The target is the phosphocarrier protein HPr from Desulfobulbaceae.

Target sequence: MTVLQKEMKVGIHCGVHGRVAVKLAEIAEKNKVDMEIISEKEQVNCRSILEVLGLALVQGSHICVRAEGKQAAKALITVKSLLAGQKI

Starting nanobody, numbered sequentially: QVQLQESGGGLVQAGGSLRLSCAASGSTSGIATMGWYRQAPGKEREFVAGITSAGRTFYADSVKGRFTISRDNAKNTVYLQMNSLKPEDTAVYYCAVVLRRYNPDLGYYYRSGAYWGQGTQVTVSS

Predicted structure:
């Protein structure tokens, strides 16, 4: 089982709002990965929209995203694009 | 152990309104984000709305402008005001809460996954 993690910066102007949290959950589900965000000693599961929203991530937040599964690399690339404000 | 009790569901005509309530009881220390999901027959459960302990609100695109989430932290209760209801809003609505826990072995706070209520039926007739 592949475990990868990458540091990322939130580039979305309004931060990680509801639509972004939904897309994070979808990326984890679609790629069949266990995926977590770690931010300032807070760890949340990306499949849980309520956990992700609770981080209240804003533009410029530095986070670590960890993914476990065969498609972990693809998932992390997609998350990085999403958080940069790119079309995914 | 957290117990969640939803109320306020029922049958309503299209264009009507309902207000759902969900009270959390039991081991309620550390309740962080509260929210609502819904599940229509034959479909997967989907996010509807969430509210943080600080009062920041989030909505699914399909309900924005029609639904309003609020909470009473003293009562550990979350509300969903549903206006301009449509037949496609027909679903079982589930209350969910997330607890914030500290993991002393890892030195991190984590959310123990969402705790769920048993659901309340909302039926919107045309």
């Amino acid at each position: 089982m592949t475990v990868l993690q990458k540091e990322m910066k939130v580039g979305i102007h309004c931060g990680v709002h509801g639509r972004v949290a939904v897309k994070l959950a979808e990326i984890a589900e679609k790629n069949k990965v266990d995926m977590e965000i770690i931010s300032e000693k807070e760890q949340v599961n990306c499949r849980s929209i309520l956990e992700v929203l609770g981080l209240a991530l804003v533009q410029g937040s530095h986070i670590c995203v960890r993914a476990e599964g065969k498609q972990a690399a693809k998932a992390l690339i997609t998350v990085k694009s999403l958080l940069a404000g790119q079309k995914i | 152990q957290v117990q969640l009790q939803e109320s306020g569901g029922g049958l309503v005509q299209a264009g009507g309104s309902l207000r759902l309530s969900c009270a959390a009881s039991g081991s309620t220390s550390g309740i962080a984000t509260m929210g609502w999901y819904r599940q229509a027959p034959g479909k997967e459960r989907e996010f509807v709305a969430g509210i943080t302990s600080a009062g920041r609100t989030f909505y699914a695109d399909s309900v924005k402008g029609r639904f309003t989430i609020s909470r009473d932290n003293a009562k550990n209760t979350v509300y969903l005001q549903m206006n301009s209801l449509k037949p496609e809003d027909t679903a079982v609505y589930y209350c969910a809460v997330v607890l914030r826990r500290y993991n002393p072995d890892l030195g991190y706070y984590y959310r123990s996954g969402a705790y769920w209520g048993q659901g309340t039926q909302v039926t919107v007739s045309s």

All structures and binding outcomes here are computed predictions, not measurements.

## Design 1

Q: Binder Y108, in CDR3, rests against target I38 and K41. Is the Y108R variant predicted to bind less well than the starting nanobody?

A: No, better binding is predicted, and this becomes the parent for further mutations. Arginine keeps both contacts and adds packing and a hydrogen bond with target Q43, which probably explains the gain.

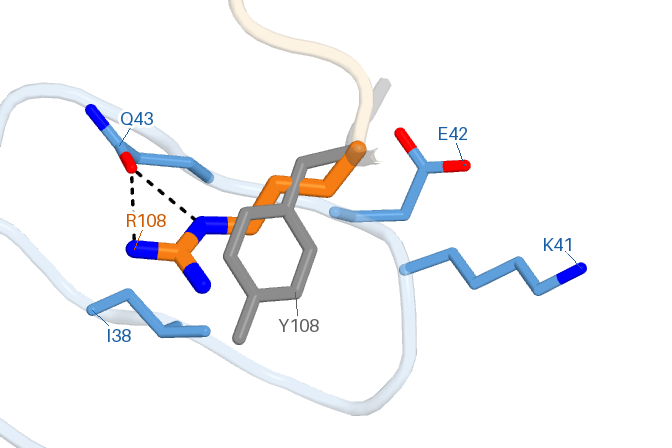
Y108R, with the old side chain gray, the new orange, and target I38, K41, E42 and Q43 blue. Throughout, dashed lines are the polar contacts of just the one model drawn; the text follows the consensus of the predictions, so the two can differ.

## Design 2

Q: In CDR3, R100 forms a salt bridge with target E42. Does R100K lose predicted affinity?

A: Yes, so the parent stays. Lysine keeps the bridge, leaving the loss unexplained by the contacts.

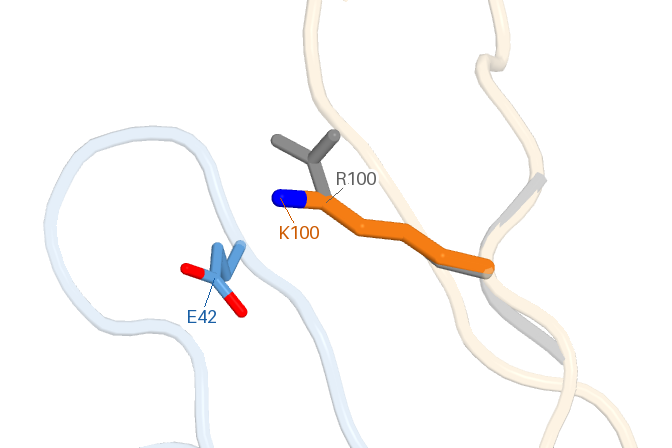
R100K beside target E42.

## Design 3

Q: CDR3's V98 touches target L50 and E51. In what direction, if any, would V98R move predicted binding?

A: Sharply downward, with no reliable binding pose. Arginine may be too large here, despite the acidic E51 nearby.

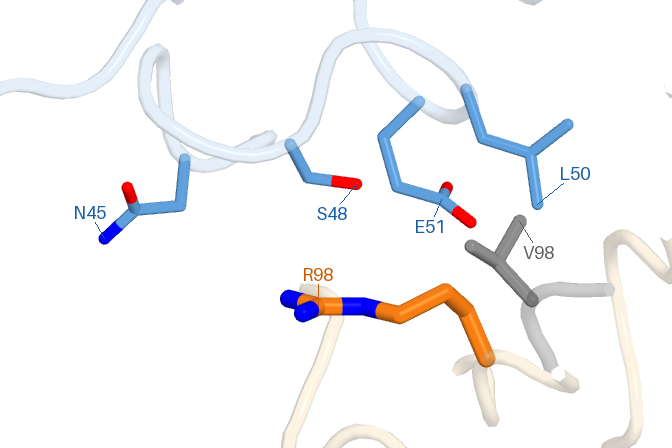
V98R with target N45, S48, L50 and E51.

## Design 4

Q: Binder G35 grazes target L50, and binder Y110 grazes Q43. CDR3's R111 pairs with target E42 and lies against V44 and E51. Are G35S, Y110F and R111L together expected to weaken binding?

A: Yes, much weaker binding is expected, and the pose is uncertain. Removing a salt bridge may contribute, but no mutation is isolated.

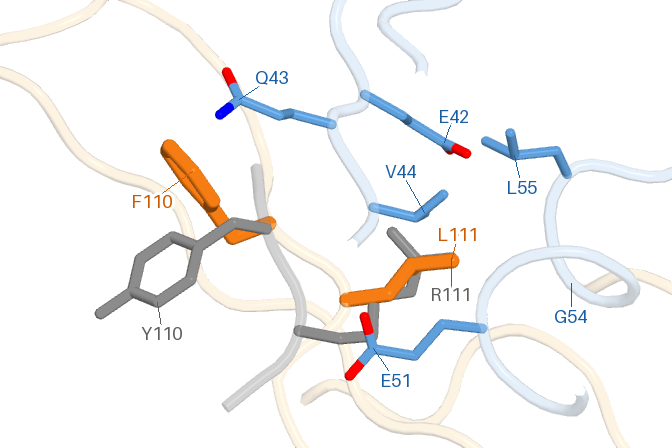
R111L and Y110F near target E42, Q43, V44 and E51.

## Design 5

Q: CDR2's F58 contacts target H17 and L53, while binder R100 pairs with E42. Does F58I with R100K lose predicted affinity?

A: Yes, heavily, and no dependable pose emerges. R100K alone costs less, suggesting that losing the aromatic ring adds harm.

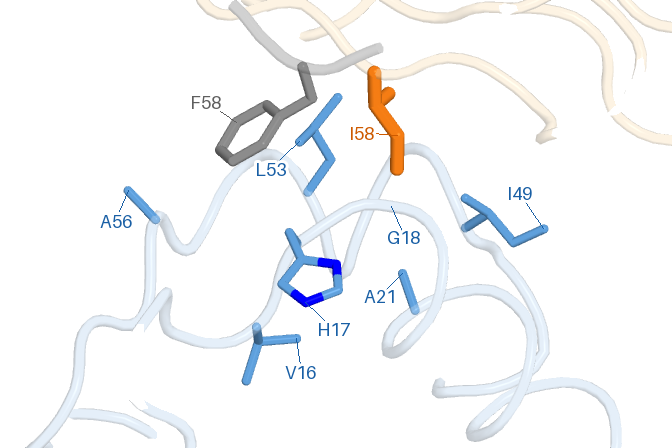
F58I near target H17, G18, I49 and L53.

## Design 6

Q: CDR3's Y109 leans on target E42 and makes backbone-to-backbone hydrogen bonds with K41 and Q43. Which way, if any, would Y109N move predicted binding?

A: Downward. The backbone bonds survive, but the E42 packing goes, so the ring probably helps. Elsewhere, the binder's G113 backbone gains a hydrogen bond to target E51, while binder R56 loses its bond to the target's A56 backbone.

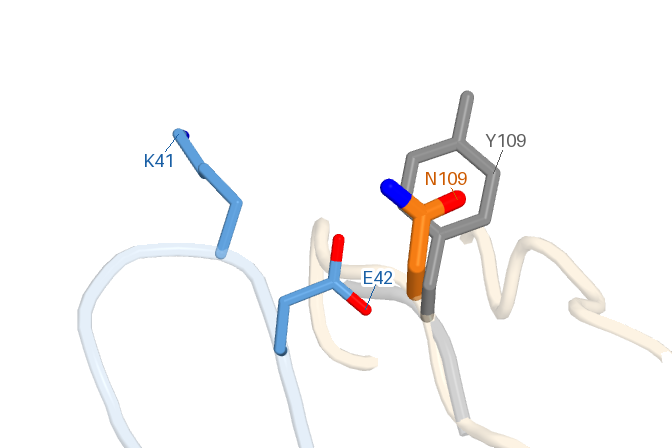
Y109N beside target K41 and E42.

## Design 7

Q: Binder R111 meets target E42, V44 and E51. Is the R111V variant expected to bind less well than the parent?

A: Yes, weaker binding is predicted, without a trustworthy pose. Valine offers neither charge nor side-chain hydrogen bonding, which may suit these glutamates poorly.

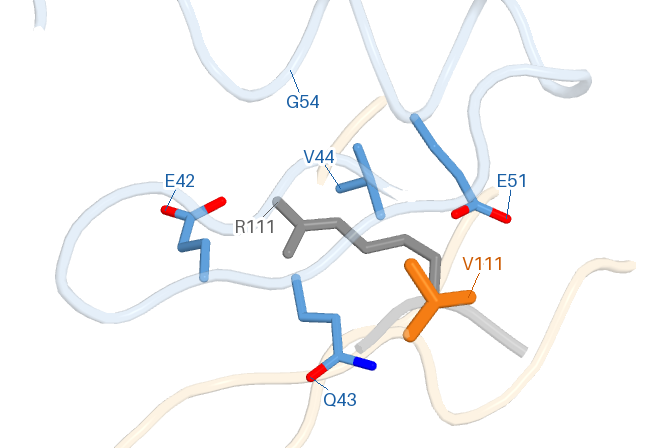
R111V near target E42, V44 and E51.

## Design 8

Q: In CDR3, A96 brushes target L50, and Y109 runs along target K41 to Q43. Does A96F with Y109G lose predicted affinity?

A: Yes, a great deal, and the pose is unresolved. Crowding at 96 or a looser backbone at 109 could be responsible.

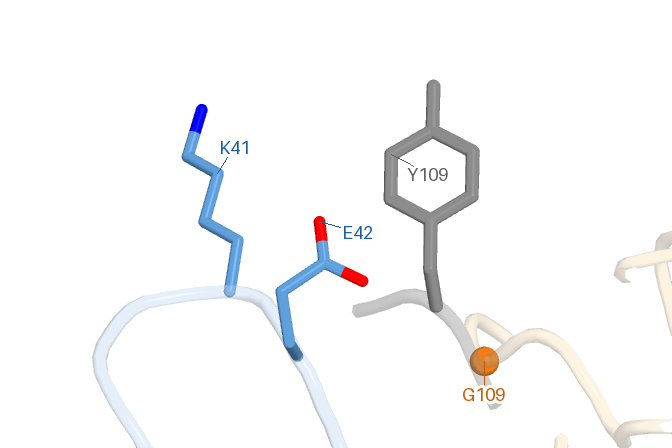
Y109G superimposed on the parent's pose, with target K41 and E42.

## Design 9

Q: CDR1's T33 touches target L50 and hydrogen-bonds to its backbone, while binder R100 and R111 both pair with target E42. Where would T33N, R100K and R111S together move predicted binding?

A: Sharply upward, giving a new parent. N33 and K100 keep their predecessors' contacts, and S111 trades arginine's contacts for a hydrogen bond to target E51. Binder Y37 now bonds to the backbone of target L50, and binder R56 to that of L53 and G54 instead of A56. Binder F58 leaves target H17.

This reorganized hydrogen bonding may explain the gain, though no single mutation can be credited. Notably, R100K is unfavorable alone yet tolerated in this combination.

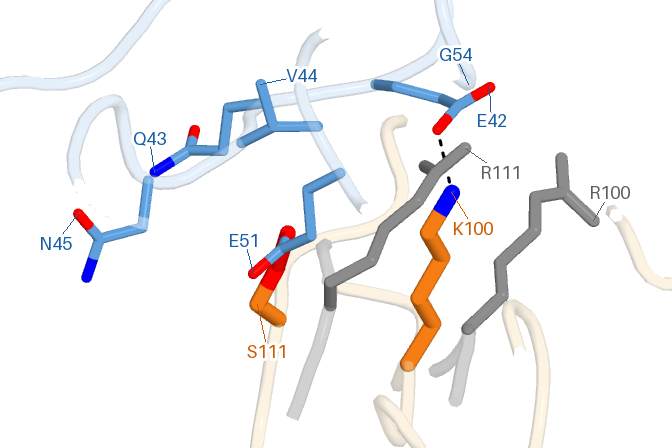
R111S and R100K near target E42, Q43, V44 and E51.

## Design 10

Q: Binder N33 touches target L50 and bonds to its backbone. Is weaker binding predicted for N33V?

A: Yes, far weaker binding is expected, with no settled pose. Unlike threonine and asparagine, valine has no side-chain hydrogen bond donor, a likely cause.

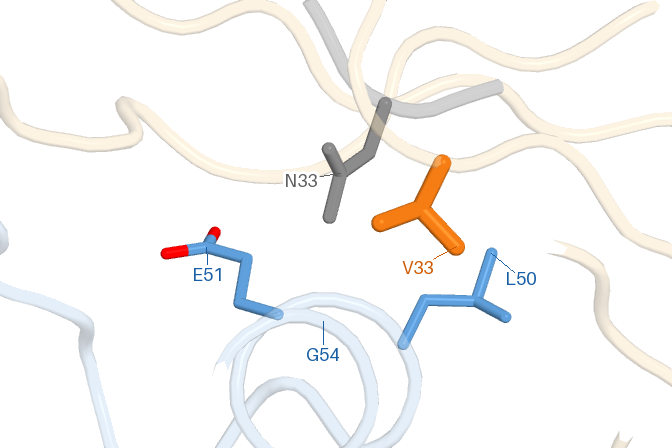
N33V with target L50, E51 and G54.

## Design 11

Q: CDR1's M34 and CDR3's Y110 only skim target L50 and Q43, respectively. Does M34Y with Y110T lose predicted affinity?

A: Yes, severely. T110 settles against target Q43 and Y34 still skims L50, but binder N33 and R56 lose their bonds to target L50 and L53, respectively, and binder F47 leaves L50. Position 34 usually points into the nanobody's core, so tyrosine might displace its neighbors.

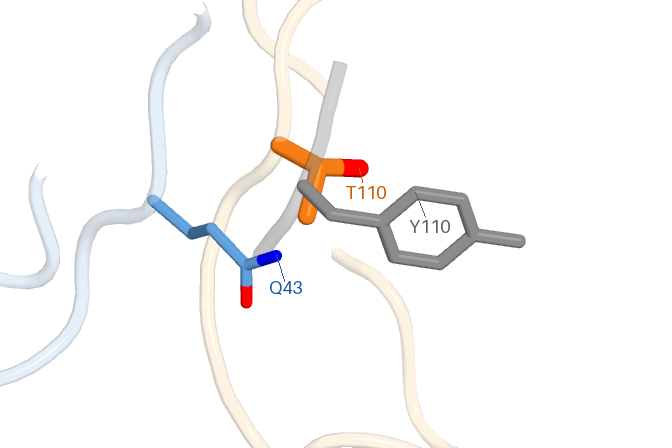
Y110T beside target Q43.

## Design 12

Q: CDR3's P104, G113 and A114 make no lasting target contact. In what direction, if any, would P104S, G113S and A114D move predicted binding?

A: Downward. D114 hydrogen-bonds to target S48, while the new serines stay uninvolved. Binder S111 gains packing with target E51 and a backbone bond with Q43, but loses its hydrogen bond to E51, possibly a poor exchange.

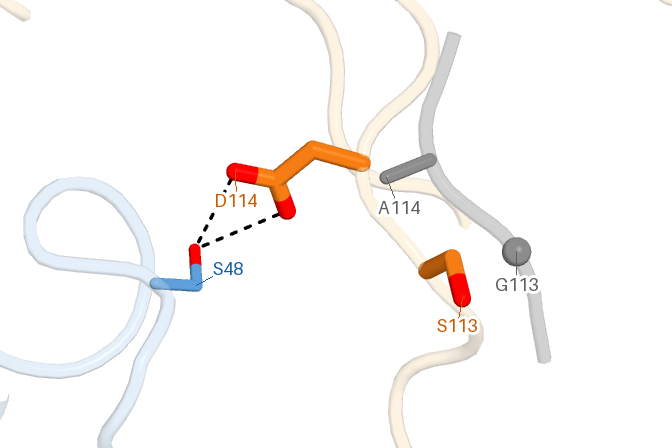
A114D and G113S near target S48.

## Design 13

Q: Binder V98 touches target L50 and E51, binder K100 pairs with E42, and binder Y110 grazes Q43. Is weaker binding expected from V98F, K100Y and Y110N together?

A: Yes, much weaker binding is predicted, and no reliable pose results. Bulk at 98 and lost charge at 100 are both plausible causes.

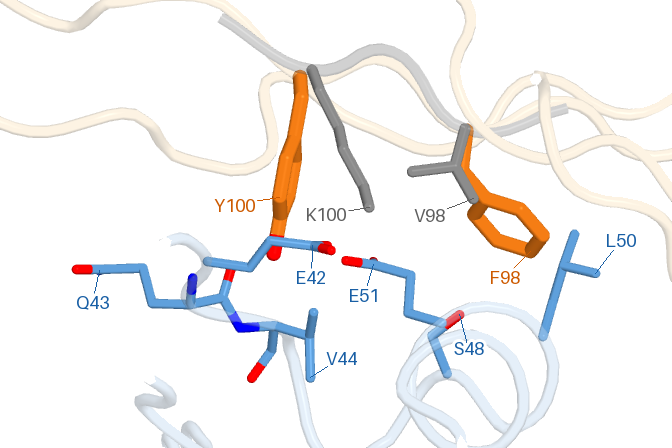
K100Y and V98F overlaid on the parent's pose, near target E42, L50 and E51.

## Design 14

Q: Neither CDR1's A32 nor CDR3's G113 consistently touches the target. Does A32G with G113S lose predicted affinity?

A: No, it gains predicted affinity and becomes the parent. Neither new residue makes steady contact, but binder N33 adds a hydrogen bond to target E51 and binder S111 packs against it, while binder V98 leaves target L50. The benefit is probably indirect, through loop shape.

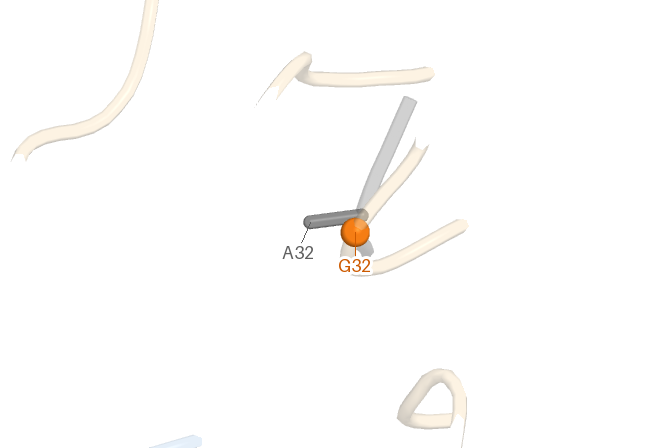
A32G, with no target residue close enough to draw.

## Design 15

Q: Binder Y110 scarcely reaches target Q43. Which way, if any, would Y110L move predicted binding?

A: It stays about level, and the parent is kept. Leucine sits against Q43 without evident benefit, suggesting that the ring here is dispensable.

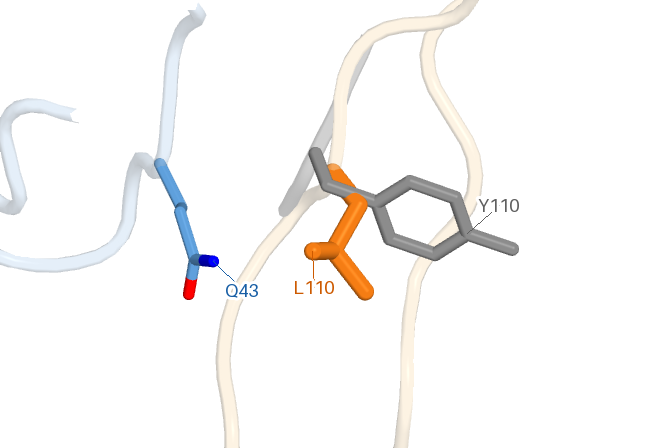
Y110L beside target Q43.

## Design 16

Q: In CDR2, R56 bonds to the backbone of target L53 and G54 and touches G54 and A56. Binder F58 covers target L50, L53 and G54. Is the variant with R56I and F58Y predicted to bind less well?

A: Yes, far weaker binding is expected, with the pose in doubt. Isoleucine cannot replace arginine's hydrogen bonds, although tyrosine's added hydroxyl could also interfere.

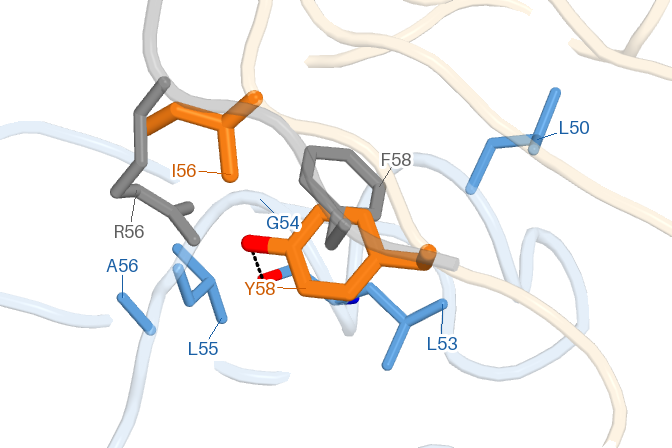
F58Y and R56I near target L50, L53, G54 and A56.

## Design 17

Q: Binder N33 hydrogen-bonds to target E51 and the L50 backbone. Does N33Q lose predicted affinity?

A: Yes, greatly. Glutamine touches target L50 and G54 but makes neither bond, probably because it is too long. Binder R56 loses its bond to target L53, and binder F58 leaves L50. New contacts from binder V98 to target L50, and between the binder S111 and target Q43 backbones, do not compensate.

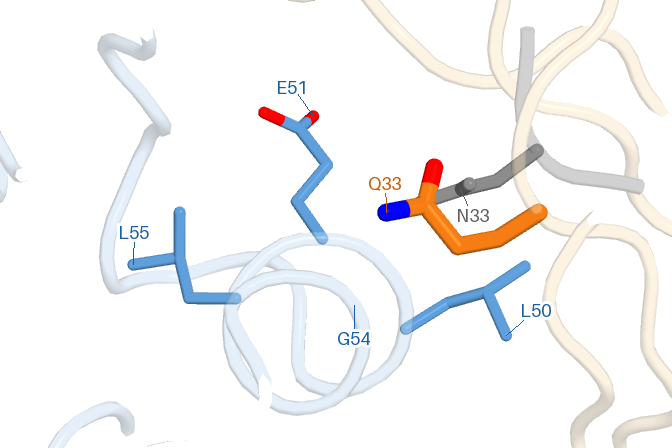
N33Q with target L50, E51, G54 and L55.

## What the predictions favor

Design 14 is the best overall, with far better predicted binding than the start. It carries A32G, T33N, R100K, Y108R, R111S and G113S.

Final sequence: QVQLQESGGGLVQAGGSLRLSCAASGSTSGIGNMGWYRQAPGKEREFVAGITSAGRTFYADSVKGRFTISRDNAKNTVYLQMNSLKPEDTAVYYCAVVLKRYNPDLGRYYSSSAYWGQGTQVTVSS

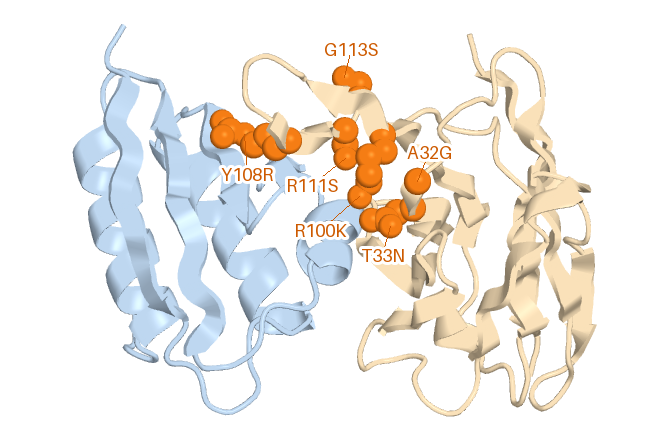
The final complex, with the target pale blue, the binder pale orange and mutated side chains as orange spheres.

The predictions favor aromatic binder residues (Y37, F47 and F58) over the target's helical patch of I49, L50 and L53, with hydrogen bonds to the nearby backbone from binder N33, Y37 and R56. Position 33 appears to need a short polar side chain.

Along target K41 to Q43, they favor binder R108, a positive charge at 100 facing E42, and tyrosine at 109, whose backbone pairs with the target's. Small binder residues V98 and S111 meet target E51, and framework D61 forms a salt bridge with target R19.

They argue against valine or glutamine at binder position 33, arginine at 98, asparagine at 109 and valine at 111. On evidence from combinations only, they also discourage bulky aromatics at 34, 96 and 98, and replacing R56 or F58.